Mutational analysis of a minibinder against a DUF4329 domain-containing protein

The target was a DUF4329 domain-containing protein from Rhodobacterales, possibly a single domain of it. Its site combined a helical surface of hydrophobic and polar side chains with neighbouring strands and loops.

Target sequence: MRMLGLLLGLLVLVSPVQASDAQVEALAKQLLRELQAKSIKGNREYCGLIGRRPDGSLVSTRVARGQKAQCRYPLPDPRTVVVASFHTHGAFLKRYDNEVPSLFDVLNDMTAQSDGYVSTPGGRFWHIDGETGTIRLLCGPKCLPWDPRYVDGATGFIAGKYTLQELKARQ

Starting 80-residue minibinder: MKFISKEDMEFLFEFAKELIEKNYPGKEIKASEFQKMLFKDKKKTFEKLSEKSKKRFEKLAKKYGPEILFKVLVIIFELL

Structure prediction before any mutation:
Amino acid sequence: MRMLGLLLGLLVLVSPVQASDAQVEALAKQLLRELQAKSIKGNREYCGLIGRRPDGSLVSTRVARGQKAQCRYPLPDPRTVVVASFHTHGAFLKRYDNEVPSLFDVLNDMTAQSDGYVSTPGGRFWHIDGETGTIRLLCGPKCLPWDPRYVDGATGFIAGKYTLQELKARQ
Amino acid sequence: MKFISKEDMEFLFEFAKELIEKNYPGKEIKASEFQKMLFKDKKKTFEKLSEKSKKRFEKLAKKYGPEILFKVLVIIFELL
Repeated sequence: MRMLGLLLGLLVLVSPVQASDAQVEALAKQLLRELQAKSIKGNREYCGLIGRRPDGSLVSTRVARGQKAQCRYPLPDPRTVVVASFHTHGAFLKRYDNEVPSLFDVLNDMTAQSDGYVSTPGGRFWHIDGETGTIRLLCGPKCLPWDPRYVDGATGFIAGKYTLQELKARQ
Repeated sequence: MKFISKEDMEFLFEFAKELIEKNYPGKEIKASEFQKMLFKDKKKTFEKLSEKSKKRFEKLAKKYGPEILFKVLVIIFELL
């Protein structure tokens, strides 16, 4: 009886296999890495969505070409569940604070109830938690391809983490 | 899923401020009171907004869907 109860308890803890948050992050990082050069050269955002298929595998949308400071996301495949957004922040500008996700980037991911990933001209790679609005620096600067005009510290200190309120106060 | 543009997000911040001022002038309100204005008393509370704000909000509701606008307004309140 005791051994059978332990086995049943272990079986209850087993969940269906789906692509992990680490796999979503890895796909977002690779997509953003590939987009950095043209995003910087043209000073334009590029954006897309990562969805999970019914079988648990990941797929990205096509990548939309945006503008200097915004990007209209493509429509996802209705057969997928959107699990993350990704976008680039264009070129380095000393007086434009684009080394950190904007408040509006975070608000959009929170409204969508999904995570976001942002690459910056300095080669930073950020995670946006769509549930809490917390952003975390995953790597950088110079982790991803970066703008050769990048000057470290040009917009002041950049922390590795911001809550939604801290981000509001910074902007 | 349709992400809100920068210009439309700026409008939604001003919309939330106007909604509060027109219905609770000079007062601090709780999240529960703001949500009541959006979900339970919308007809009464939105009627007090300027015609420009009401018309712009209606355009945005067609563009993004009303559910998305209400979700973001709830979040915006926490930032005011």

All structures and binding changes came from computational prediction, and none was measured. Each round mutated the working design, the best binder up to that point, and mutations were carried forward only where stated.

Round 1 introduced F3Y in the binder's N-terminal loop, where Phe3 lay against target Leu49, Tyr73, Ser85, Asn108 and Ala112. The variant was predicted to bind better and became the working design. Tyr3 kept those contacts and hydrogen-bonded to target Asp109, suggesting that its hydroxyl suited the polar edge of this pocket.

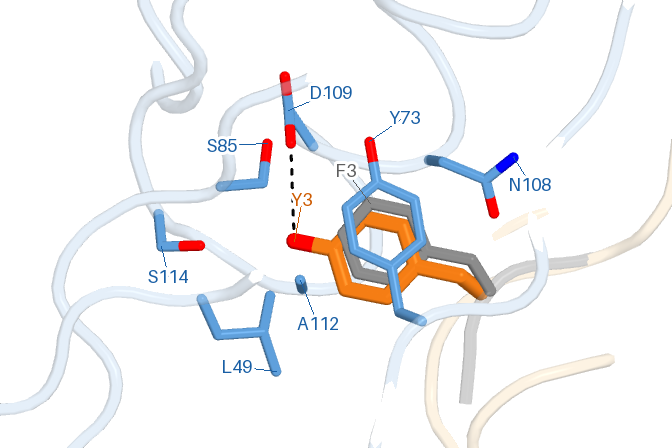
F3Y, with the old side chain gray, the new one orange and target residues, including Tyr73, Asn108 and Asp109, blue. Each close-up shows one of several predicted models, with close polar atoms joined by dashes; the text follows the consensus of the predictions, so the two can differ.

Round 2 tested E7Y+V72H+L79E. Glu7 in binder helix 1 grazed target Gln70; in helix 4, Val72 grazed target Thr111 and Leu79 rested on target Leu103, Leu107, Leu164 and Lys168. Predicted binding was down. Tyr7 and His72 added contacts, and Glu79 formed a salt bridge with target Lys168 but left Leu103 and Leu107. The lost hydrophobic contact may have outweighed these gains.

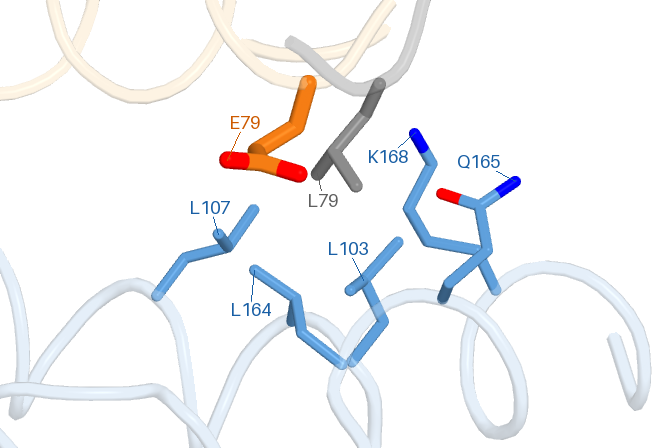
L79E beside target Leu103, Leu107, Leu164 and Lys168.

Round 3 combined I4L+I75F+L79N. The backbone of binder loop residue Ile4 hydrogen-bonded to target Asn108, Ile75 in helix 4 touched target Leu107 and Met110, and Leu79 covered the target's leucine patch. Computed affinity fell sharply. Leu4 kept the backbone bond, but Phe75 shifted from target Leu107 toward Thr111 and Asn79 lost the patch, plausibly loosening helix 4.

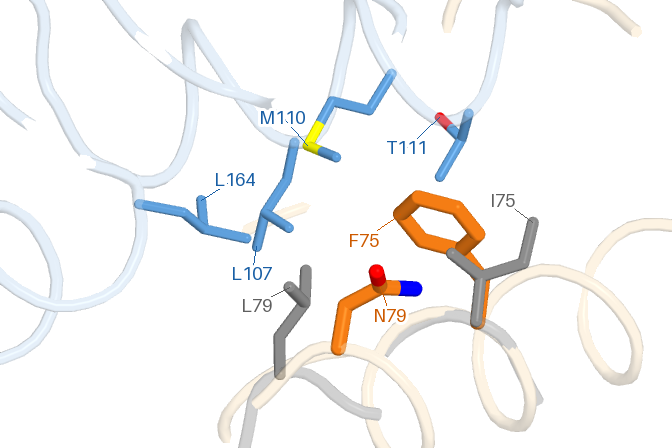
L79N and I75F near target Leu107, Met110, Thr111 and Leu164, with the old binder superposed on the new pose.

Round 4, I4L+K6R+L79A, revisited Ile4 and Leu79 along with Lys6, which met target Phe104 from helix 1. In the model, the variant seemed to bind about as strongly as the working design. Ala79 retained only Leu164 of the target's leucines, while Arg6 reached target Gln70 and the Ala69 backbone, perhaps compensating.

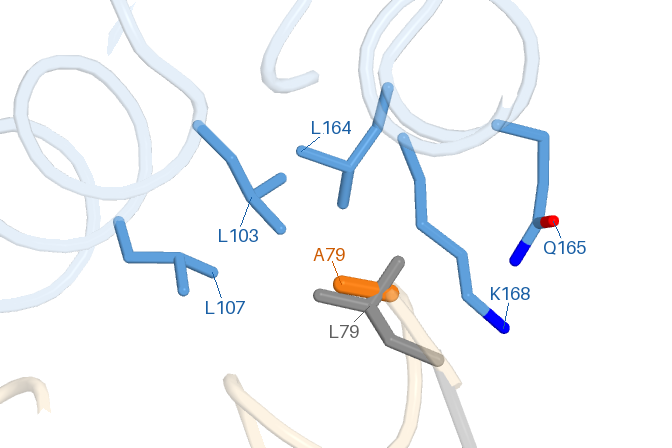
L79A beside target Leu103, Leu107, Leu164 and Gln165.

Round 5 placed E47S in helix 2, where Glu47 had no persistent target contact. In the simulated complex, the variant bound about as favorably as the working design. Ser47 likewise stayed clear of the interface.

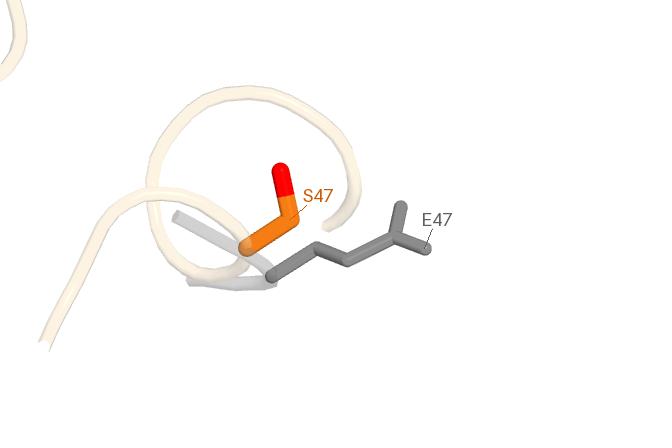
E47S, with no target residue near enough to draw.

Round 6, Y3F+E10N+L79D, altered the pocket residue Tyr3, Glu10 in helix 1 against target Phe104, and Leu79 on the leucine patch. The variant was predicted to bind far worse. It could not be placed reliably on the target, so contacts offered no explanation, although it reversed the favorable mutation of round 1.

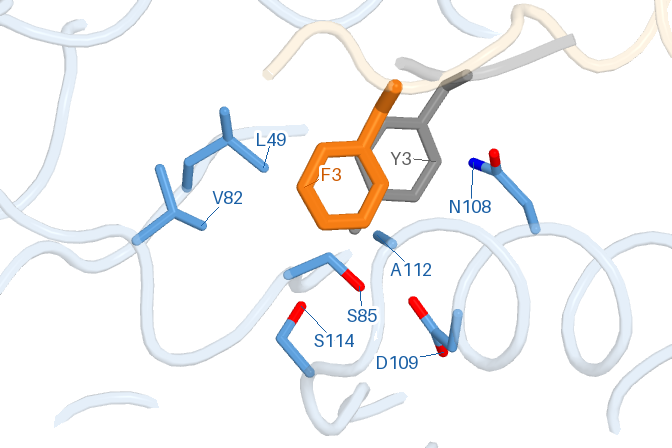
Y3F among target Leu49, Ser85, Asp109 and Ser114.

Round 7 tested K2L+I75A+I76M. Binder loop residue Lys2 had no lasting contact, Ile75 met target Leu107 and Met110, and its neighbour Ile76 skimmed target Leu107. Modelled binding was down substantially. Met76 settled against target Leu107, but Ala75 scarcely reached it and lost Met110, suggesting that alanine was too small there.

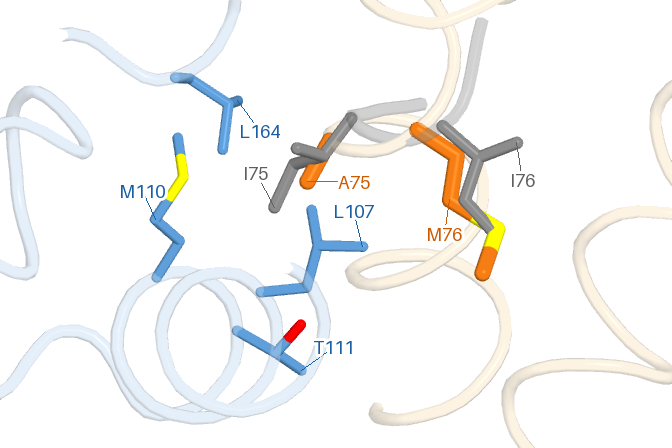
I75A and I76M near target Leu107 and Met110.

Round 8 made S5F in the N-terminal loop, where Ser5 brushed target Gln70. Predicted affinity fell relative to the working design. Phe5 lay against target Gln70 and Arg72, and the added contacts did not explain the decline.

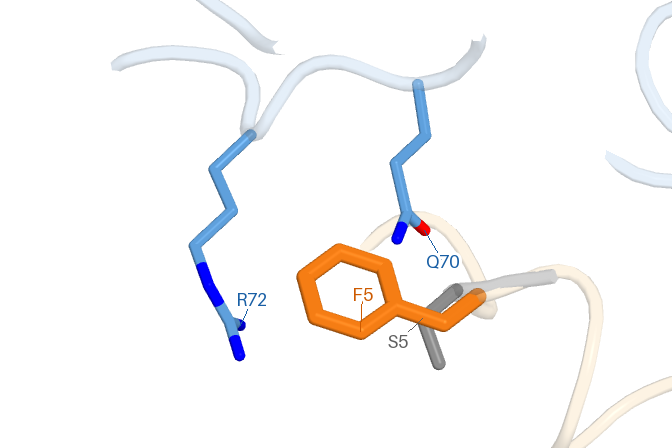
S5F beside target Gln70 and Arg72.

Round 9 applied L79V alone, shortening the residue that spanned the target's leucine patch. The modelled variant appeared to bind less strongly than the working design. Val79 kept target Leu164 and Lys168 but missed Leu103 and Leu107, and binder Tyr3 lost its bond to target Asp109. Reduced reach probably mattered in this background.

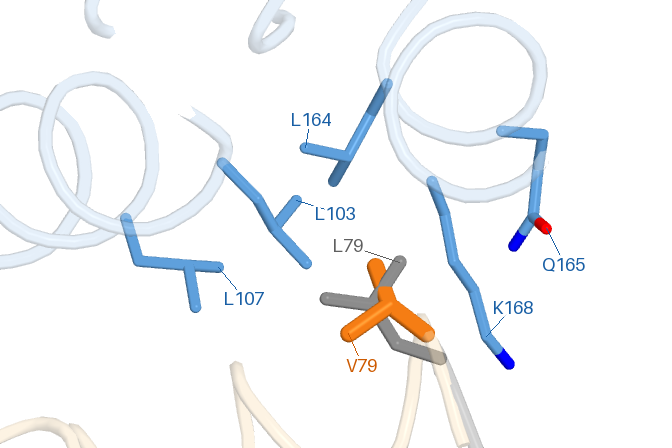
L79V beside target Leu103, Leu107, Leu164 and Lys168.

Round 10 introduced I68Y in helix 4, where Ile68 lightly touched target Thr111. In simulation, the variant bound far less favorably. Tyr68 pressed against that threonine and hydrogen-bonded to it, so its contacts left the large loss unexplained.

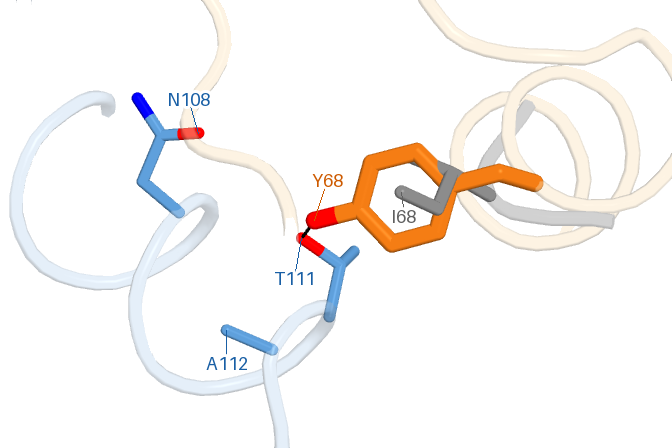
I68Y near target Asn108, Thr111 and Ala112.

Round 11 combined M9F+E10R+L79M. In helix 1, Met9 touched target Phe104 and Leu107 and Glu10 shared that phenylalanine, while Leu79 occupied the leucine patch. The variant was expected to bind worse. The new residues kept these partners, but binder Ile75 lost target Leu107 and binder Glu78 lost its backbone bond to target Gln165, hinting at a shift of helix 4.

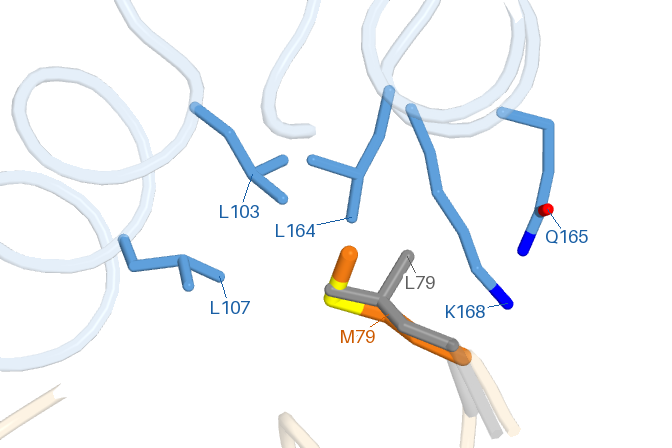
L79M beside target Leu103, Leu107, Leu164 and Lys168.

Round 12 tested S5F+V72A+L79V. Binder Ser5 and Val72 had marginal contact with target Gln70 and Thr111, respectively, and Leu79 spanned the leucine patch. Predicted binding was up, and all three mutations entered the working design. Phe5 met target Arg72, Ala72 still grazed target Thr111, and Val79 added a backbone bond to target Gln165. Binder Lys6 gained a salt bridge to target Asp105 and a bond to the Ala69 backbone, while the Tyr3 hydrogen bond moved from target Asp109 to Ser114. Because S5F and L79V had each been unfavorable alone, the combination may have seated the binder differently; V72A was not isolated.

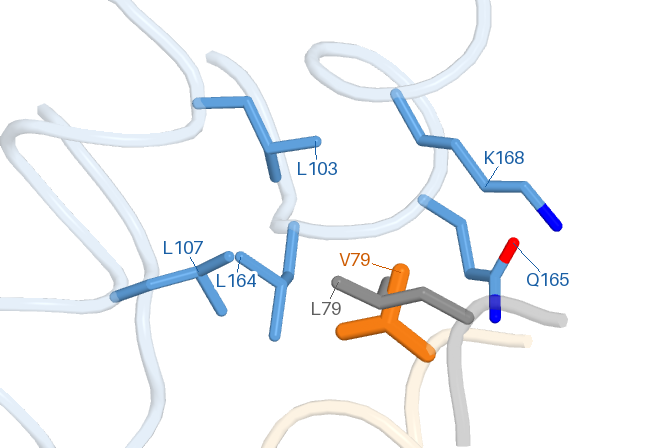
L79V with target Leu164, Gln165 and Lys168.

Round 13 made M1L+I4S+M9T. Binder Met1 touched target Leu75, the Ile4 backbone bonded to target Asn108, and Met9 lay across target Phe104, Leu107 and Asn108. Computed affinity fell steeply. No dependable arrangement of the complex emerged, so a penalty for small polar residues at positions 4 and 9 remained conjecture.

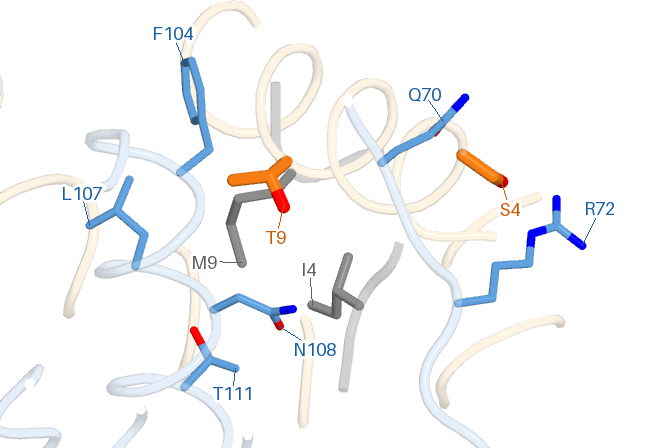
M9T and I4S near target Phe104, Leu107 and Asn108, with the variant superposed on the earlier design's pose.

Round 14 introduced F5Y where Phe5 rested on target Arg72. Predicted binding seemed about as strong as that of the working design. Tyr5 kept the contact, suggesting that either ring served, although binder Lys6 lost its salt bridge to target Asp105.

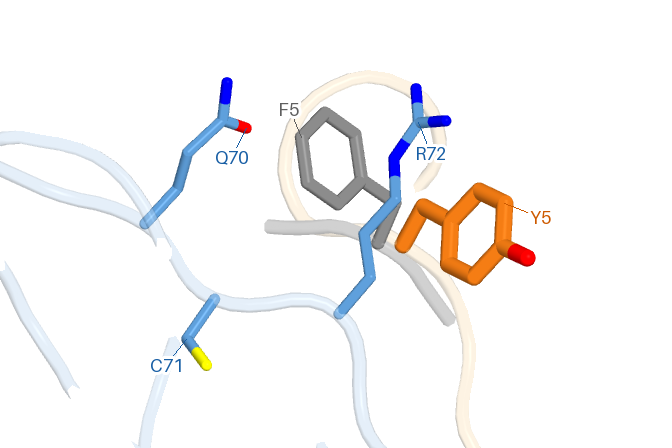
F5Y beside target Gln70, Cys71 and Arg72.

Round 15 placed L80I at the binder's C-terminus, where Leu80 only just reached target Lys168. The simulated variant bound about as favorably as the working design. Ile80 was equally peripheral, so its branching probably mattered little.

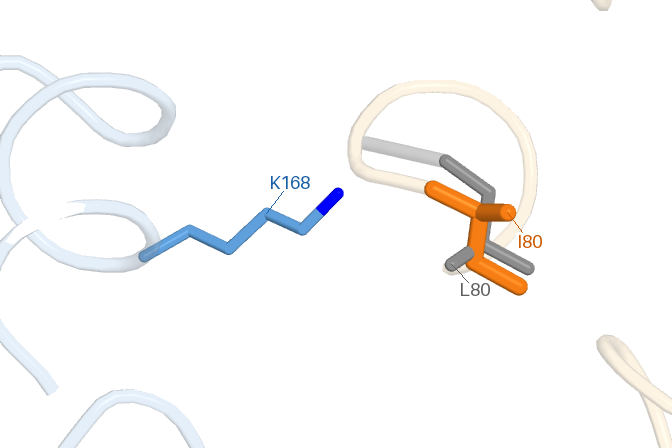
L80I beside target Lys168.

Round 16 combined K6H+E10D+A72L. Binder Lys6 bonded to target Ala69 and Asp105, Glu10 touched target Phe104, and Ala72 skimmed target Thr111. The variant was predicted to bind about equally well. His6 exchanged the polar bonds for contact with target Gln70 and Phe104, Asp10 disengaged, and Leu72 stayed marginal. Gains elsewhere, including binder Val79 reaching target Leu107, may have balanced the losses.

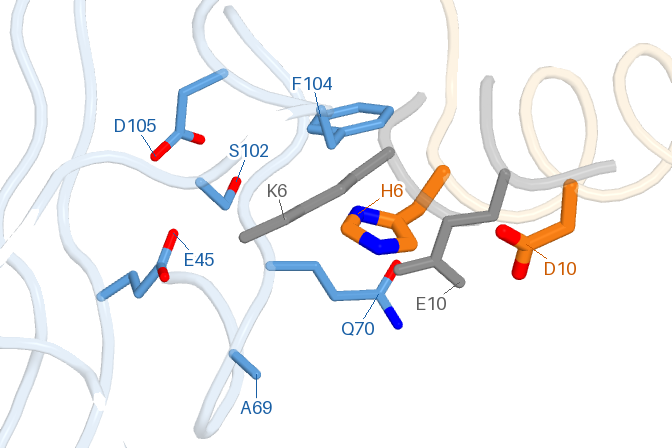
K6H and E10D near target Ala69, Gln70, Phe104 and Asp105.

Round 17 tested K2R+E7S+E10Q. Binder Lys2 brushed target Thr111 and Ala112, Glu7 grazed target Gln70, and Glu10 met target Phe104. Computed binding was up, and the variant became the working design. Arg2 remained peripheral, Ser7 made a backbone hydrogen bond to target Gln70, Gln10 retained target Phe104, and Phe5 gained target Cys71. A closer fit to that target loop may have helped, though no mutation could be credited alone.

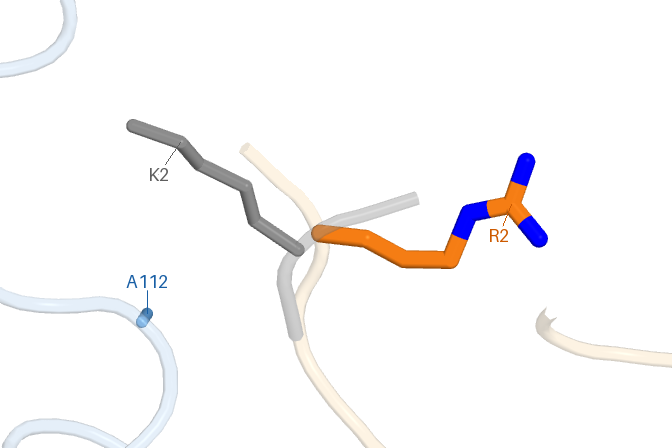
K2R beside target Ala112.

Round 18 introduced A72I, where Ala72 made glancing contact with target Thr111. Predicted affinity fell. Ile72 sat more fully against that threonine. Since leucine had been tolerated in combination, branching close to the helix backbone was a more plausible cause than size alone.

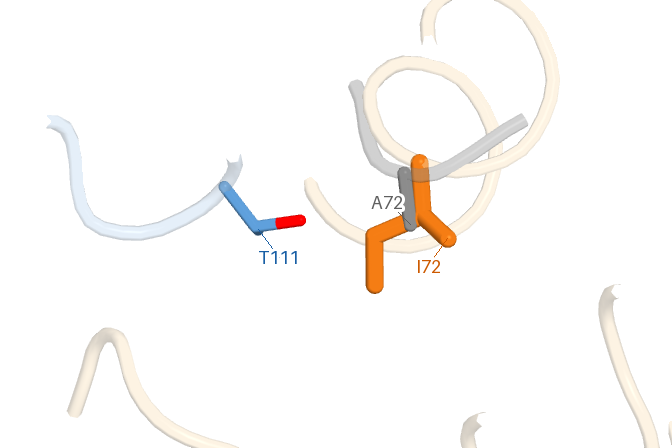
A72I beside target Thr111.

The best design came from round 17, carried K2R+F3Y+S5F+E7S+E10Q+V72A+L79V, and was predicted to bind far better than the starting binder, with a confidently modelled interface.

Final sequence: MRYIFKSDMQFLFEFAKELIEKNYPGKEIKASEFQKMLFKDKKKTFEKLSEKSKKRFEKLAKKYGPEILFKALVIIFEVL

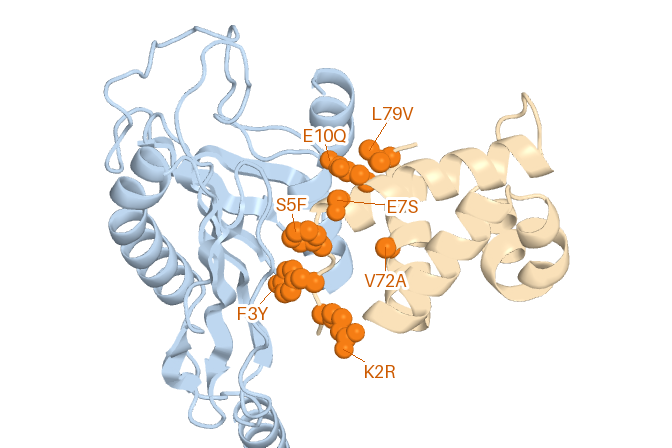
The final complex, with the target pale blue, the binder pale orange and side chains differing from the start as orange spheres.

Overall, the predictions favored an interface carried by the binder's N-terminal loop and helices 1 and 4. The clearest preference was tyrosine at position 3, with its ring against target Leu49 and Tyr73 and a hydrogen bond to Asp109 or Ser114. Hydrophobic binder residues Met9 and Phe13 covered target Phe104 and Leu107, and Ile75 covered target Met110. The Ile4 backbone held target Asn108, and Lys6 paired with target Glu45 and Asp105, although other residues were tolerated at position 6. An aromatic residue at 5, alanine at 72 and valine at 79 were favored as a set, as were arginine at 2 and neutral polar residues at 7 and 10. The predictions argued against tyrosine at 68 and isoleucine at 72 and, from combined mutations only, against acidic or polar residues at 79, alanine or phenylalanine at 75, and small polar residues at 4 and 9.